# Minibinder variants against bacterial hemerythrin

The target was bacterial hemerythrin: MSMPLIEWTAELSVGIKSIDEQHKKLINMINALNDAMLTGGSNELLGKIFSGLAAYTQKHFAYEENMFAEFGYSDSQEHKRQHTELIAQVIELKERFIENPQGTISADLMLFLKRWLTNHILRTDKEYTEFLLSKGVK

The starting minibinder was: NRRLIDPLAHQFDQMFDSAMAEASDLDGDGGAGERARRRLRRLRDRFYATYRRARRTGSEADLLEAVDIMLAL

Backbone model:
């Protein structure tokens, strides 16, 4: 049995159920893209999964930003700036590796996506947990 | 099936389980949770019918459709 590129563990939980489930969905999309690459999936298949990942990323970040606005999270502007940067990175990767006829999905791209997501969760998203819990968010 | 491990189906199952967990948050809201789970089970049935056909025939179009269903979770 092969190990997924990103394995969900309790370390990745931010303590908010709705957000954890959305993070799991992002993780599963990255794992699906990696698995499709490793099994020789066509560029059309890889592009479809990547586009789904990019679209859901924007949706997920909007979900977090709406919660920040609803409850008045003091670091919301900095977190939103980080979301903007992360979206720009994924769009640039899509243009370079999916929409470019000479582009290919590689193991290096997949390692970047793994770090891209897990570093944001572990370093930035966990910063809002104590605040949102204090507002009664579950 | 040329592989012992079926990674797309595995990822679908994981995404399906996560979607079912989110639907449980709607329990007690006028049957919204039950409607959501019924929709998800229909997607699961479609996914596996389409995916098994793709694996048996090698159809790229069916494989792309299975991915569309997975992304609709």

All structures and effects described here were predicted by a model, not measured, and real binding may differ.

## Helix 1 and position 60 of helix 3

The first candidate, Q14N, ranked about level with the starting design, which remained the parent sequence. Gln14, on the binder's first helix, only grazed target Asn28, and the shorter asparagine did the same. Binder Ser18 picked up some packing against target Glu21, with no evident benefit.

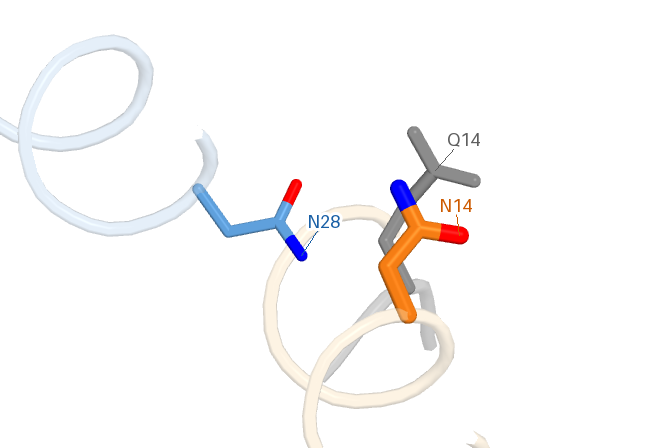
Q14N beside target Asn28, with the old side chain in gray, the new one in orange and the target in blue. The close-ups each come from a single predicted structure, whose polar contacts are dashed; a bond that most other predictions lack is treated as absent in the text.

With M15T, predicted affinity fell. Met15 had reached from helix 1 to target Lys25, Asn28 and Met29, whereas threonine kept only the contact with Lys25. A short, branched side chain probably could not cover the surface that the long, flexible methionine had.

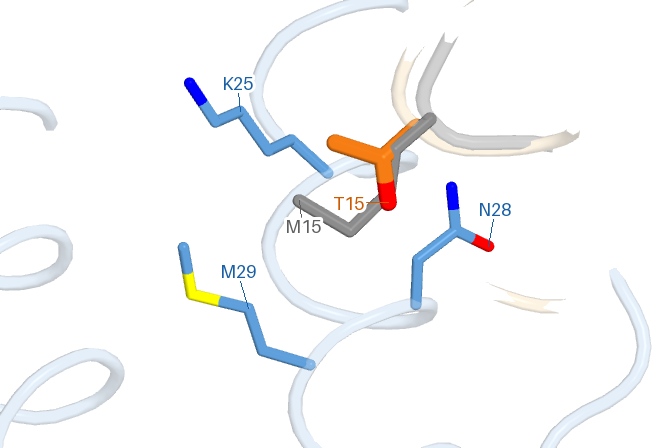
M15T with target Lys25, Asn28 and Met29.

R3I, near the beginning of helix 1, left the ranking essentially unchanged. Arginine and isoleucine both rested against target Thr39, which suggested that this contact did not depend on a positive charge. The parent sequence kept Arg3.

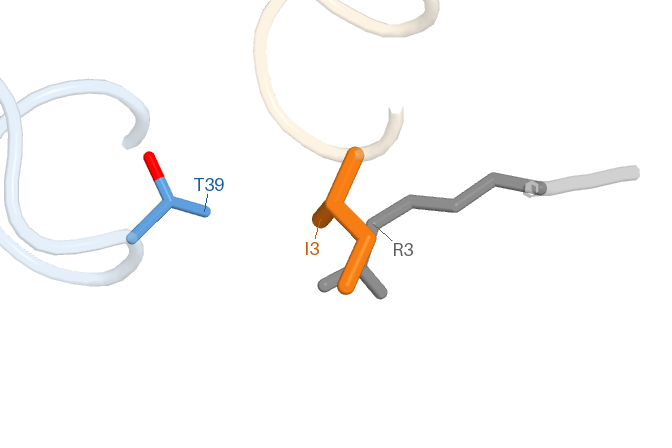
R3I near target Thr39, with the old binder superimposed on the new pose.

Q14R made no appreciable difference to predicted affinity. Although longer than glutamine and positively charged, arginine still just brushed target Asn28 and found no new partner.

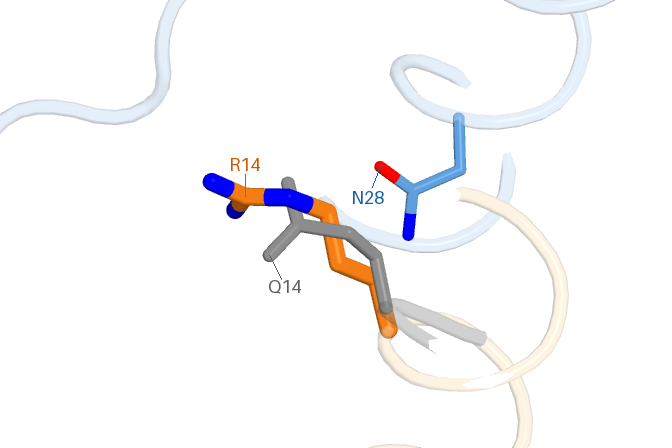
Q14R next to target Asn28.

On helix 3, the E60Q candidate ranked alongside the parent sequence. Binder Glu60 had formed a hydrogen bond with target Ser42, a residue that the neutral glutamine hardly reached. Elsewhere, binder Ser24 gained a hydrogen bond to target Lys17. Either the lost bond was worth little or the new one made up for it.

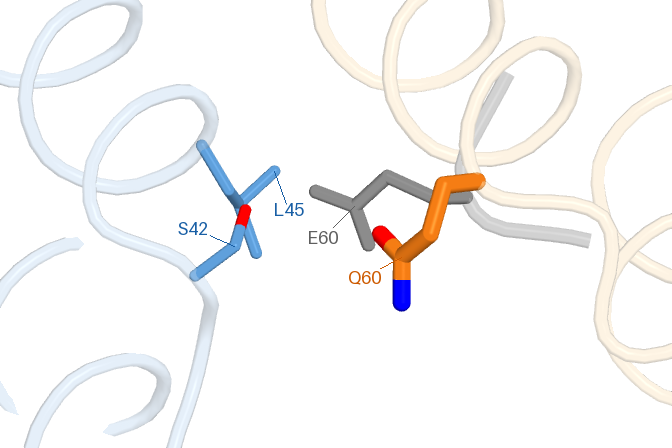
E60Q with target Ser42 and Leu45.

## Polar contacts on both helices

Predicted affinity fell sharply with S18D. Binder Ser18, on helix 1, had been hydrogen-bonded to target Glu21, and with aspartate there the binder could no longer be placed with confidence. A serine hydroxyl can donate a hydrogen bond to a carboxylate, but ionized aspartate cannot, and repulsion between the negative charges was a likely further cost.

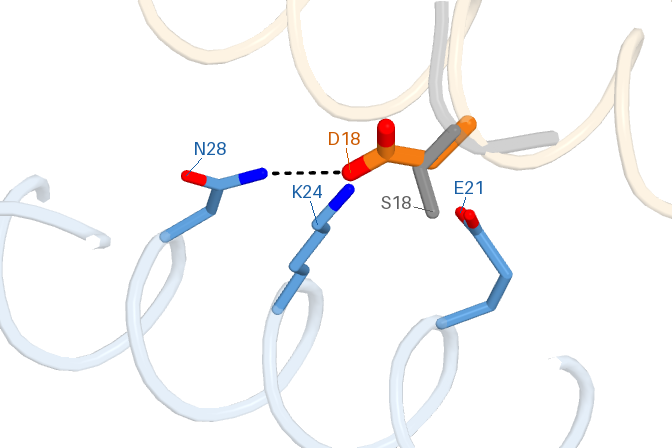
S18D among target Glu21, Lys24 and Asn28.

D68N ranked far below the parent sequence. On helix 3, Asp68 had lain against target Lys48 and formed a salt bridge with it. The candidate gave no reliable binding geometry, so its contacts could not be read. Because asparagine is nearly the same size and shape as aspartate, the missing charge was the most plausible cause.

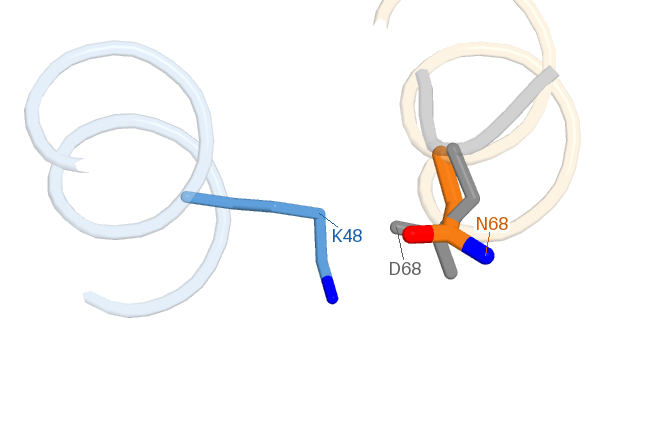
D68N opposite target Lys48.

Back on helix 1, predicted affinity held steady with Q11K. Gln11 had packed against target Asn31 and Ala32. Lysine kept Ala32, let go of Asn31 and made a salt bridge with target Asp35, while binder Pro7 lost its own contact with that aspartate. The gains and losses appeared to cancel, and the mutation was not carried forward.

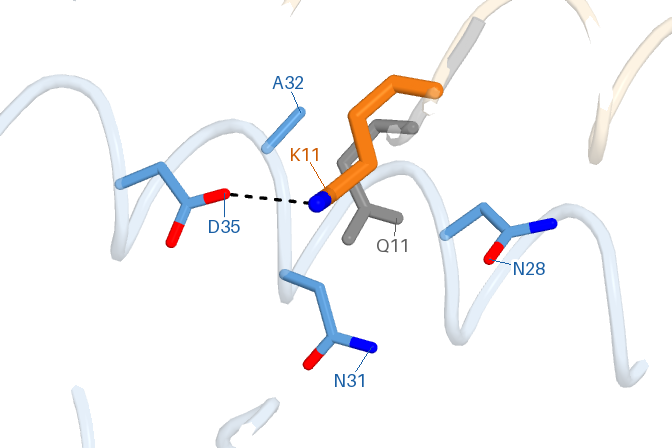
Q11K with target Asn28, Asn31, Ala32 and Asp35.

## Helix 3 and the C-terminus

The L64K candidate ranked lower. Binder Leu64 had nestled among target Glu44, Leu45 and Lys48. Lysine still met Glu44 and Lys48, even forming a salt bridge with the former, but it lost Leu45. Binder Val67 also gained contact with target Ile49. These additions apparently did not repay the loss of hydrophobic packing between the leucines.

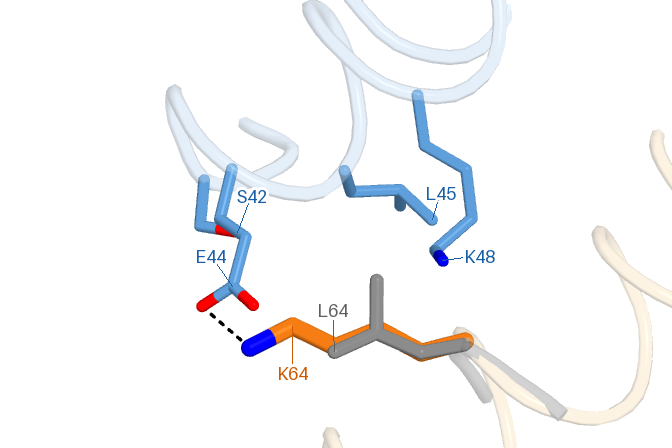
L64K with target Ser42, Glu44, Leu45 and Lys48.

L64V also lowered predicted affinity. Valine touched target Glu44, Leu45 and Lys48 just as leucine had, and binder Val67 again reached target Ile49, so the contacts alone did not explain the drop. Valine may have filled the space less well, and it is less favorable in a helix. Being hydrophobic was evidently not enough here.

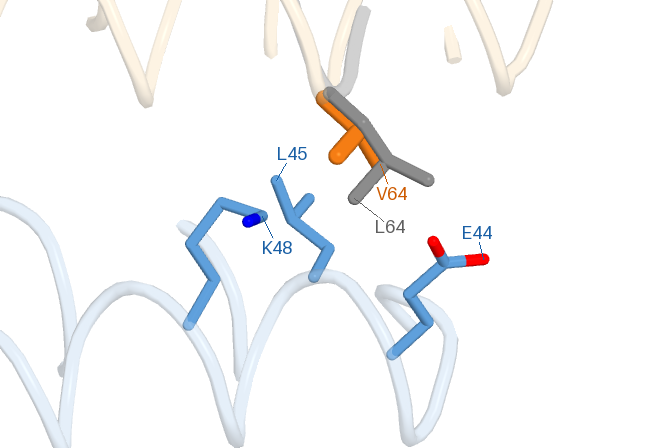
L64V against target Glu44, Leu45 and Lys48.

After E60D, the ranking stayed about where it was. Aspartate retained the charge of glutamate on a shorter side chain, but gave up the hydrogen bond to target Ser42 and made no lasting contact with the target. Binder Val67 once more picked up target Ile49. As with E60Q, the bond to Ser42 looked dispensable.

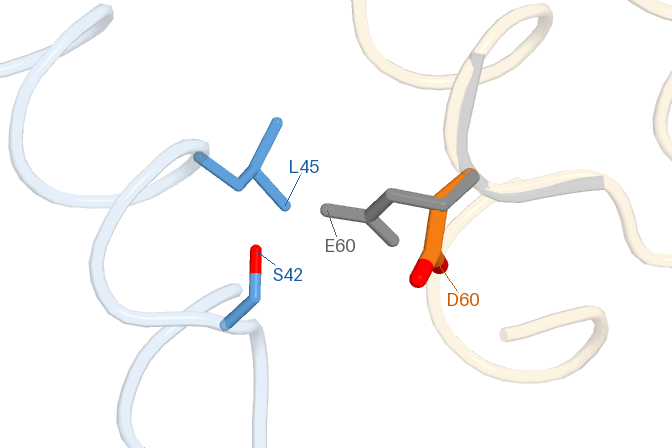
E60D near target Ser42 and Leu45.

L73P, at the binder's C-terminus, brought a large fall in predicted affinity. Leu73 lay just beyond helix 3 and had only a glancing contact with target Lys25, yet the proline candidate yielded no trustworthy complex. So slight a contact could hardly account for this. Proline, which restricts the backbone and lacks an amide hydrogen, may have disturbed the end of the helix or the binder's own packing.

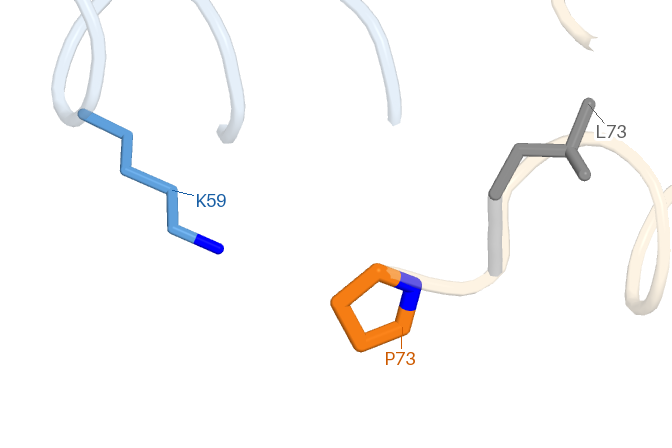
L73P with target Lys59, the candidate superimposed on the pose of the parent sequence.

The D68S candidate ranked much lower than the parent sequence. Serine is short and neutral, so it could not reproduce the salt bridge from binder Asp68 to target Lys48, and the binder's placement became uncertain. Together with D68N, this pointed to a need for negative charge that polarity alone did not meet.

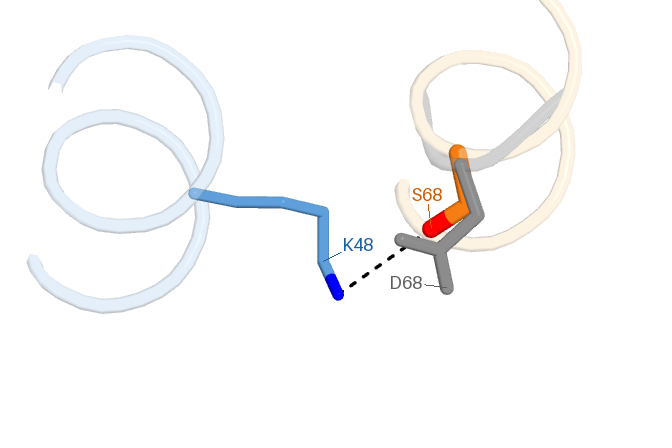
D68S beside target Lys48.

With L71K, predicted affinity dropped steeply. Leu71, late in helix 3, had sat against target Met29, Lys48 and Gly52, and no convincing arrangement emerged for the mutant. In the original geometry, lysine would have brought a charge onto a largely nonpolar patch and close to a target lysine, both of which were probably unfavorable.

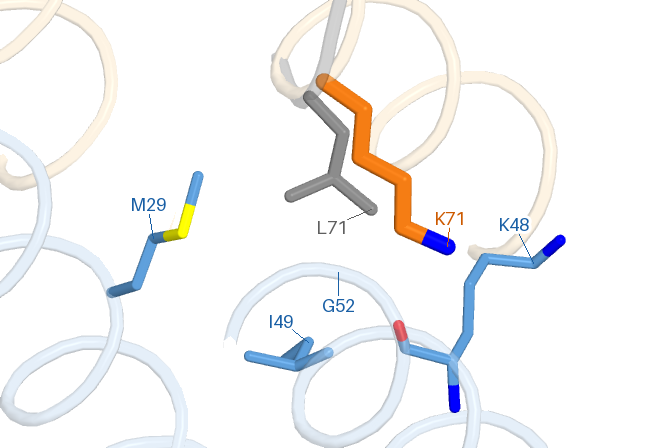
L71K with target Met29, Lys48, Ile49 and Gly52, the candidate overlaid on the pose of the parent sequence.

E60N ranked below the parent sequence. In place of glutamate's hydrogen bond to target Ser42, asparagine made only faint contact with target Ser42 and Glu44. Glutamine and aspartate had given up the same bond without penalty, so its loss did not explain the result. Shortening the side chain and removing its charge may have mattered only in combination.

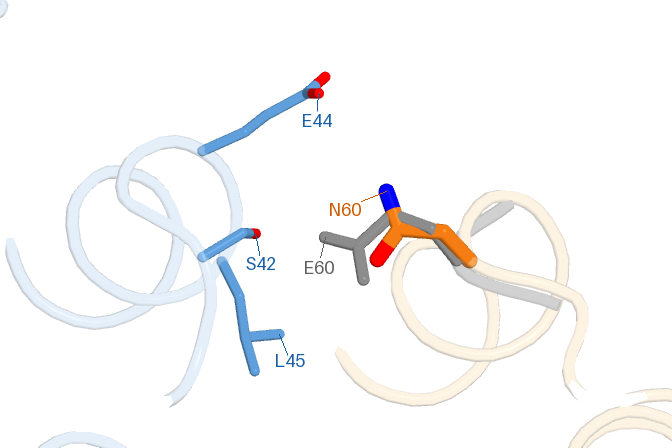
E60N with target Ser42, Glu44 and Leu45.

## The middle and end of helix 1, and position 60

Q14Y sent predicted affinity far down. Binder Gln14 had scarcely touched target Asn28, but with tyrosine the model could not settle on a bound position. Since both asparagine and the long, flexible arginine had been tolerated, the rigid bulk of the aromatic ring was a possible cause, though there were no dependable contacts to confirm it.

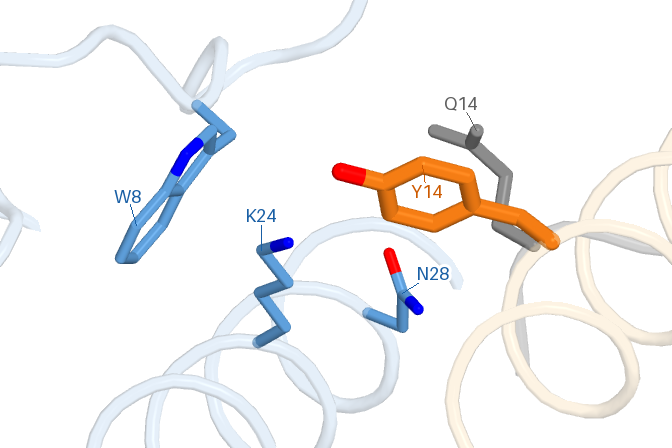
Q14Y among target Trp8, Lys24 and Asn28.

With D25L, predicted affinity rose sharply. Asp25, toward the end of helix 1, had packed against target Lys17 and formed a salt bridge with it. Leucine gave up the charge pairing but lay against both Lys17 and Ser18 of the target, while the binder's own Ser18 added packing against target Glu21. An exposed salt bridge often contributes little because water competes for both charges, and leucine probably did more by covering the lysine's hydrocarbon stem and the neighboring surface. This candidate became the parent sequence.

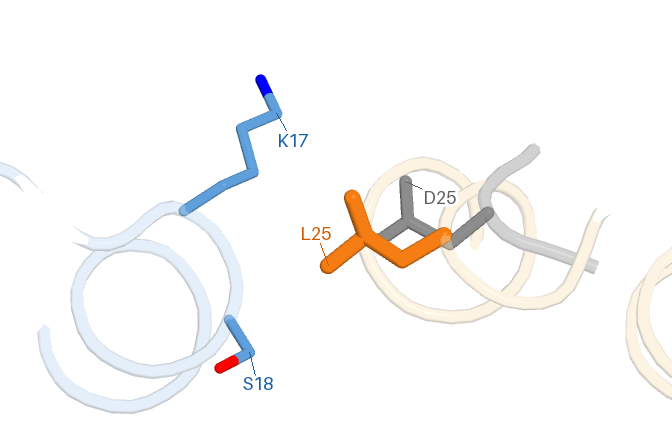
D25L with target Lys17 and Ser18.

E60R, made on the parent sequence that now carried Leu25, ranked about the same as that parent. Arginine merely skimmed target Ser42, where glutamate had made a hydrogen bond. Binder Leu4 gained contact with target Gly41, and binder Gln11 traded packing against target Asn31 for a hydrogen bond to target Asp35. Binder Pro7 and Leu63 parted from target Asp35 and Leu45, respectively. Even a charge reversal was therefore tolerated here, but it was not kept.

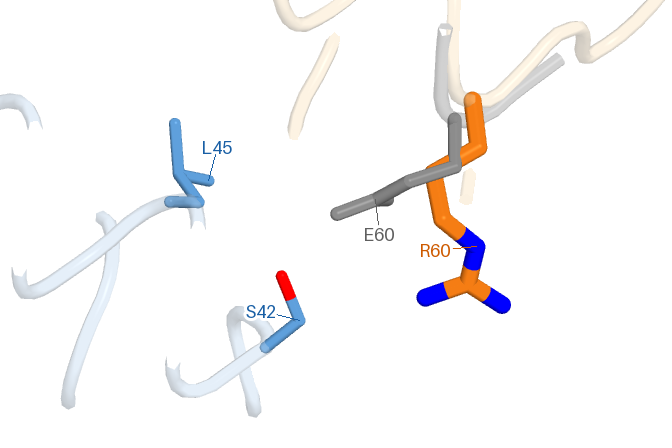
E60R near target Ser42 and Leu45.

The A19S candidate ranked higher than the parent sequence. Ala19, on helix 1, had made no consistent contact with the target, whereas serine formed a hydrogen bond with target Lys25. That lysine now packed against binder Ser18 instead of binder Met15. As with E60R, binder Leu4 reached target Gly41, binder Gln11 exchanged target Asn31 for a hydrogen bond to Asp35, and binder Pro7 left that aspartate. Those shared shifts had brought no gain with E60R, so the new arrangement around Lys25 was the likelier source of the improvement. The mutation was carried forward.

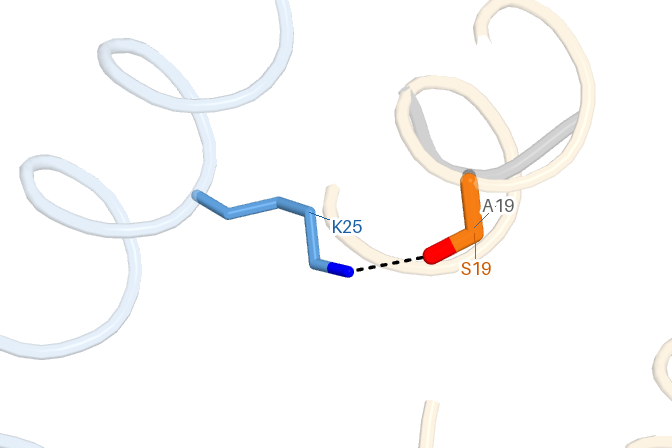
A19S beside target Lys25.

## The whole interface

The best design overall carried D25L and A19S, and it ranked far higher than the start, with a confidently predicted interface.

Its sequence was: NRRLIDPLAHQFDQMFDSSMAEASLLDGDGGAGERARRRLRRLRDRFYATYRRARRTGSEADLLEAVDIMLAL

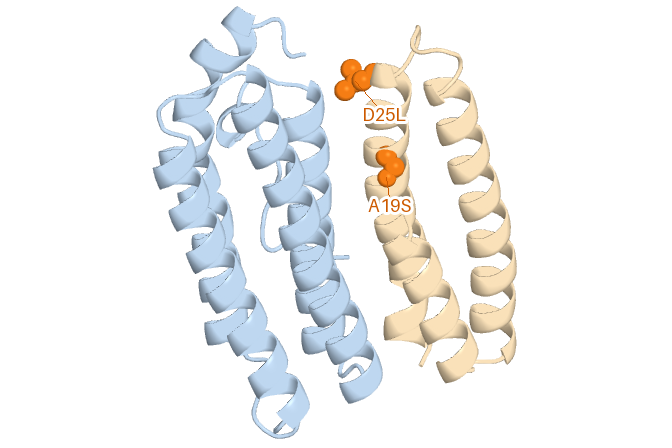
The whole final complex, with hemerythrin in pale blue, the binder in pale orange and the side chains from A19S and D25L as orange spheres.

## What hemerythrin wanted from a binder

Along binder helix 1, the predictions favored nonpolar side chains for packing and small hydroxyl groups for hydrogen bonds. Met15 covered target Asn28 and Met29, and Leu25 lay against target Lys17 and Ser18. Between them, binder Ser18 and Ser19 bonded to target Glu21 and Lys25, respectively. In the final model, binder Ala21 also touched target Glu21, binder Glu22 bonded to target Gln22, and binder Leu4 met target Thr39 and Gly41, although none of these positions was varied.

On binder helix 3, the preferred residues clustered around target Lys48. Asp68 supplied the opposite charge, flanked by Leu64 against target Leu45 and by Leu71 against target Met29 and Gly52. Across the two helices, binder positions 3, 11, 14 and 60 were more permissive, though no mutation there raised predicted affinity, and tyrosine at 14 and asparagine at 60 lowered it.

The predictions argued against an acidic residue at binder position 18, a neutral one at 68, lysine at 64 or 71, shorter branched side chains at 15 or 64, and proline at 73. They favored judging each salt bridge by its setting: keeping the one from binder Asp68, but choosing leucine packing over a charge pair at positions 25 and 64.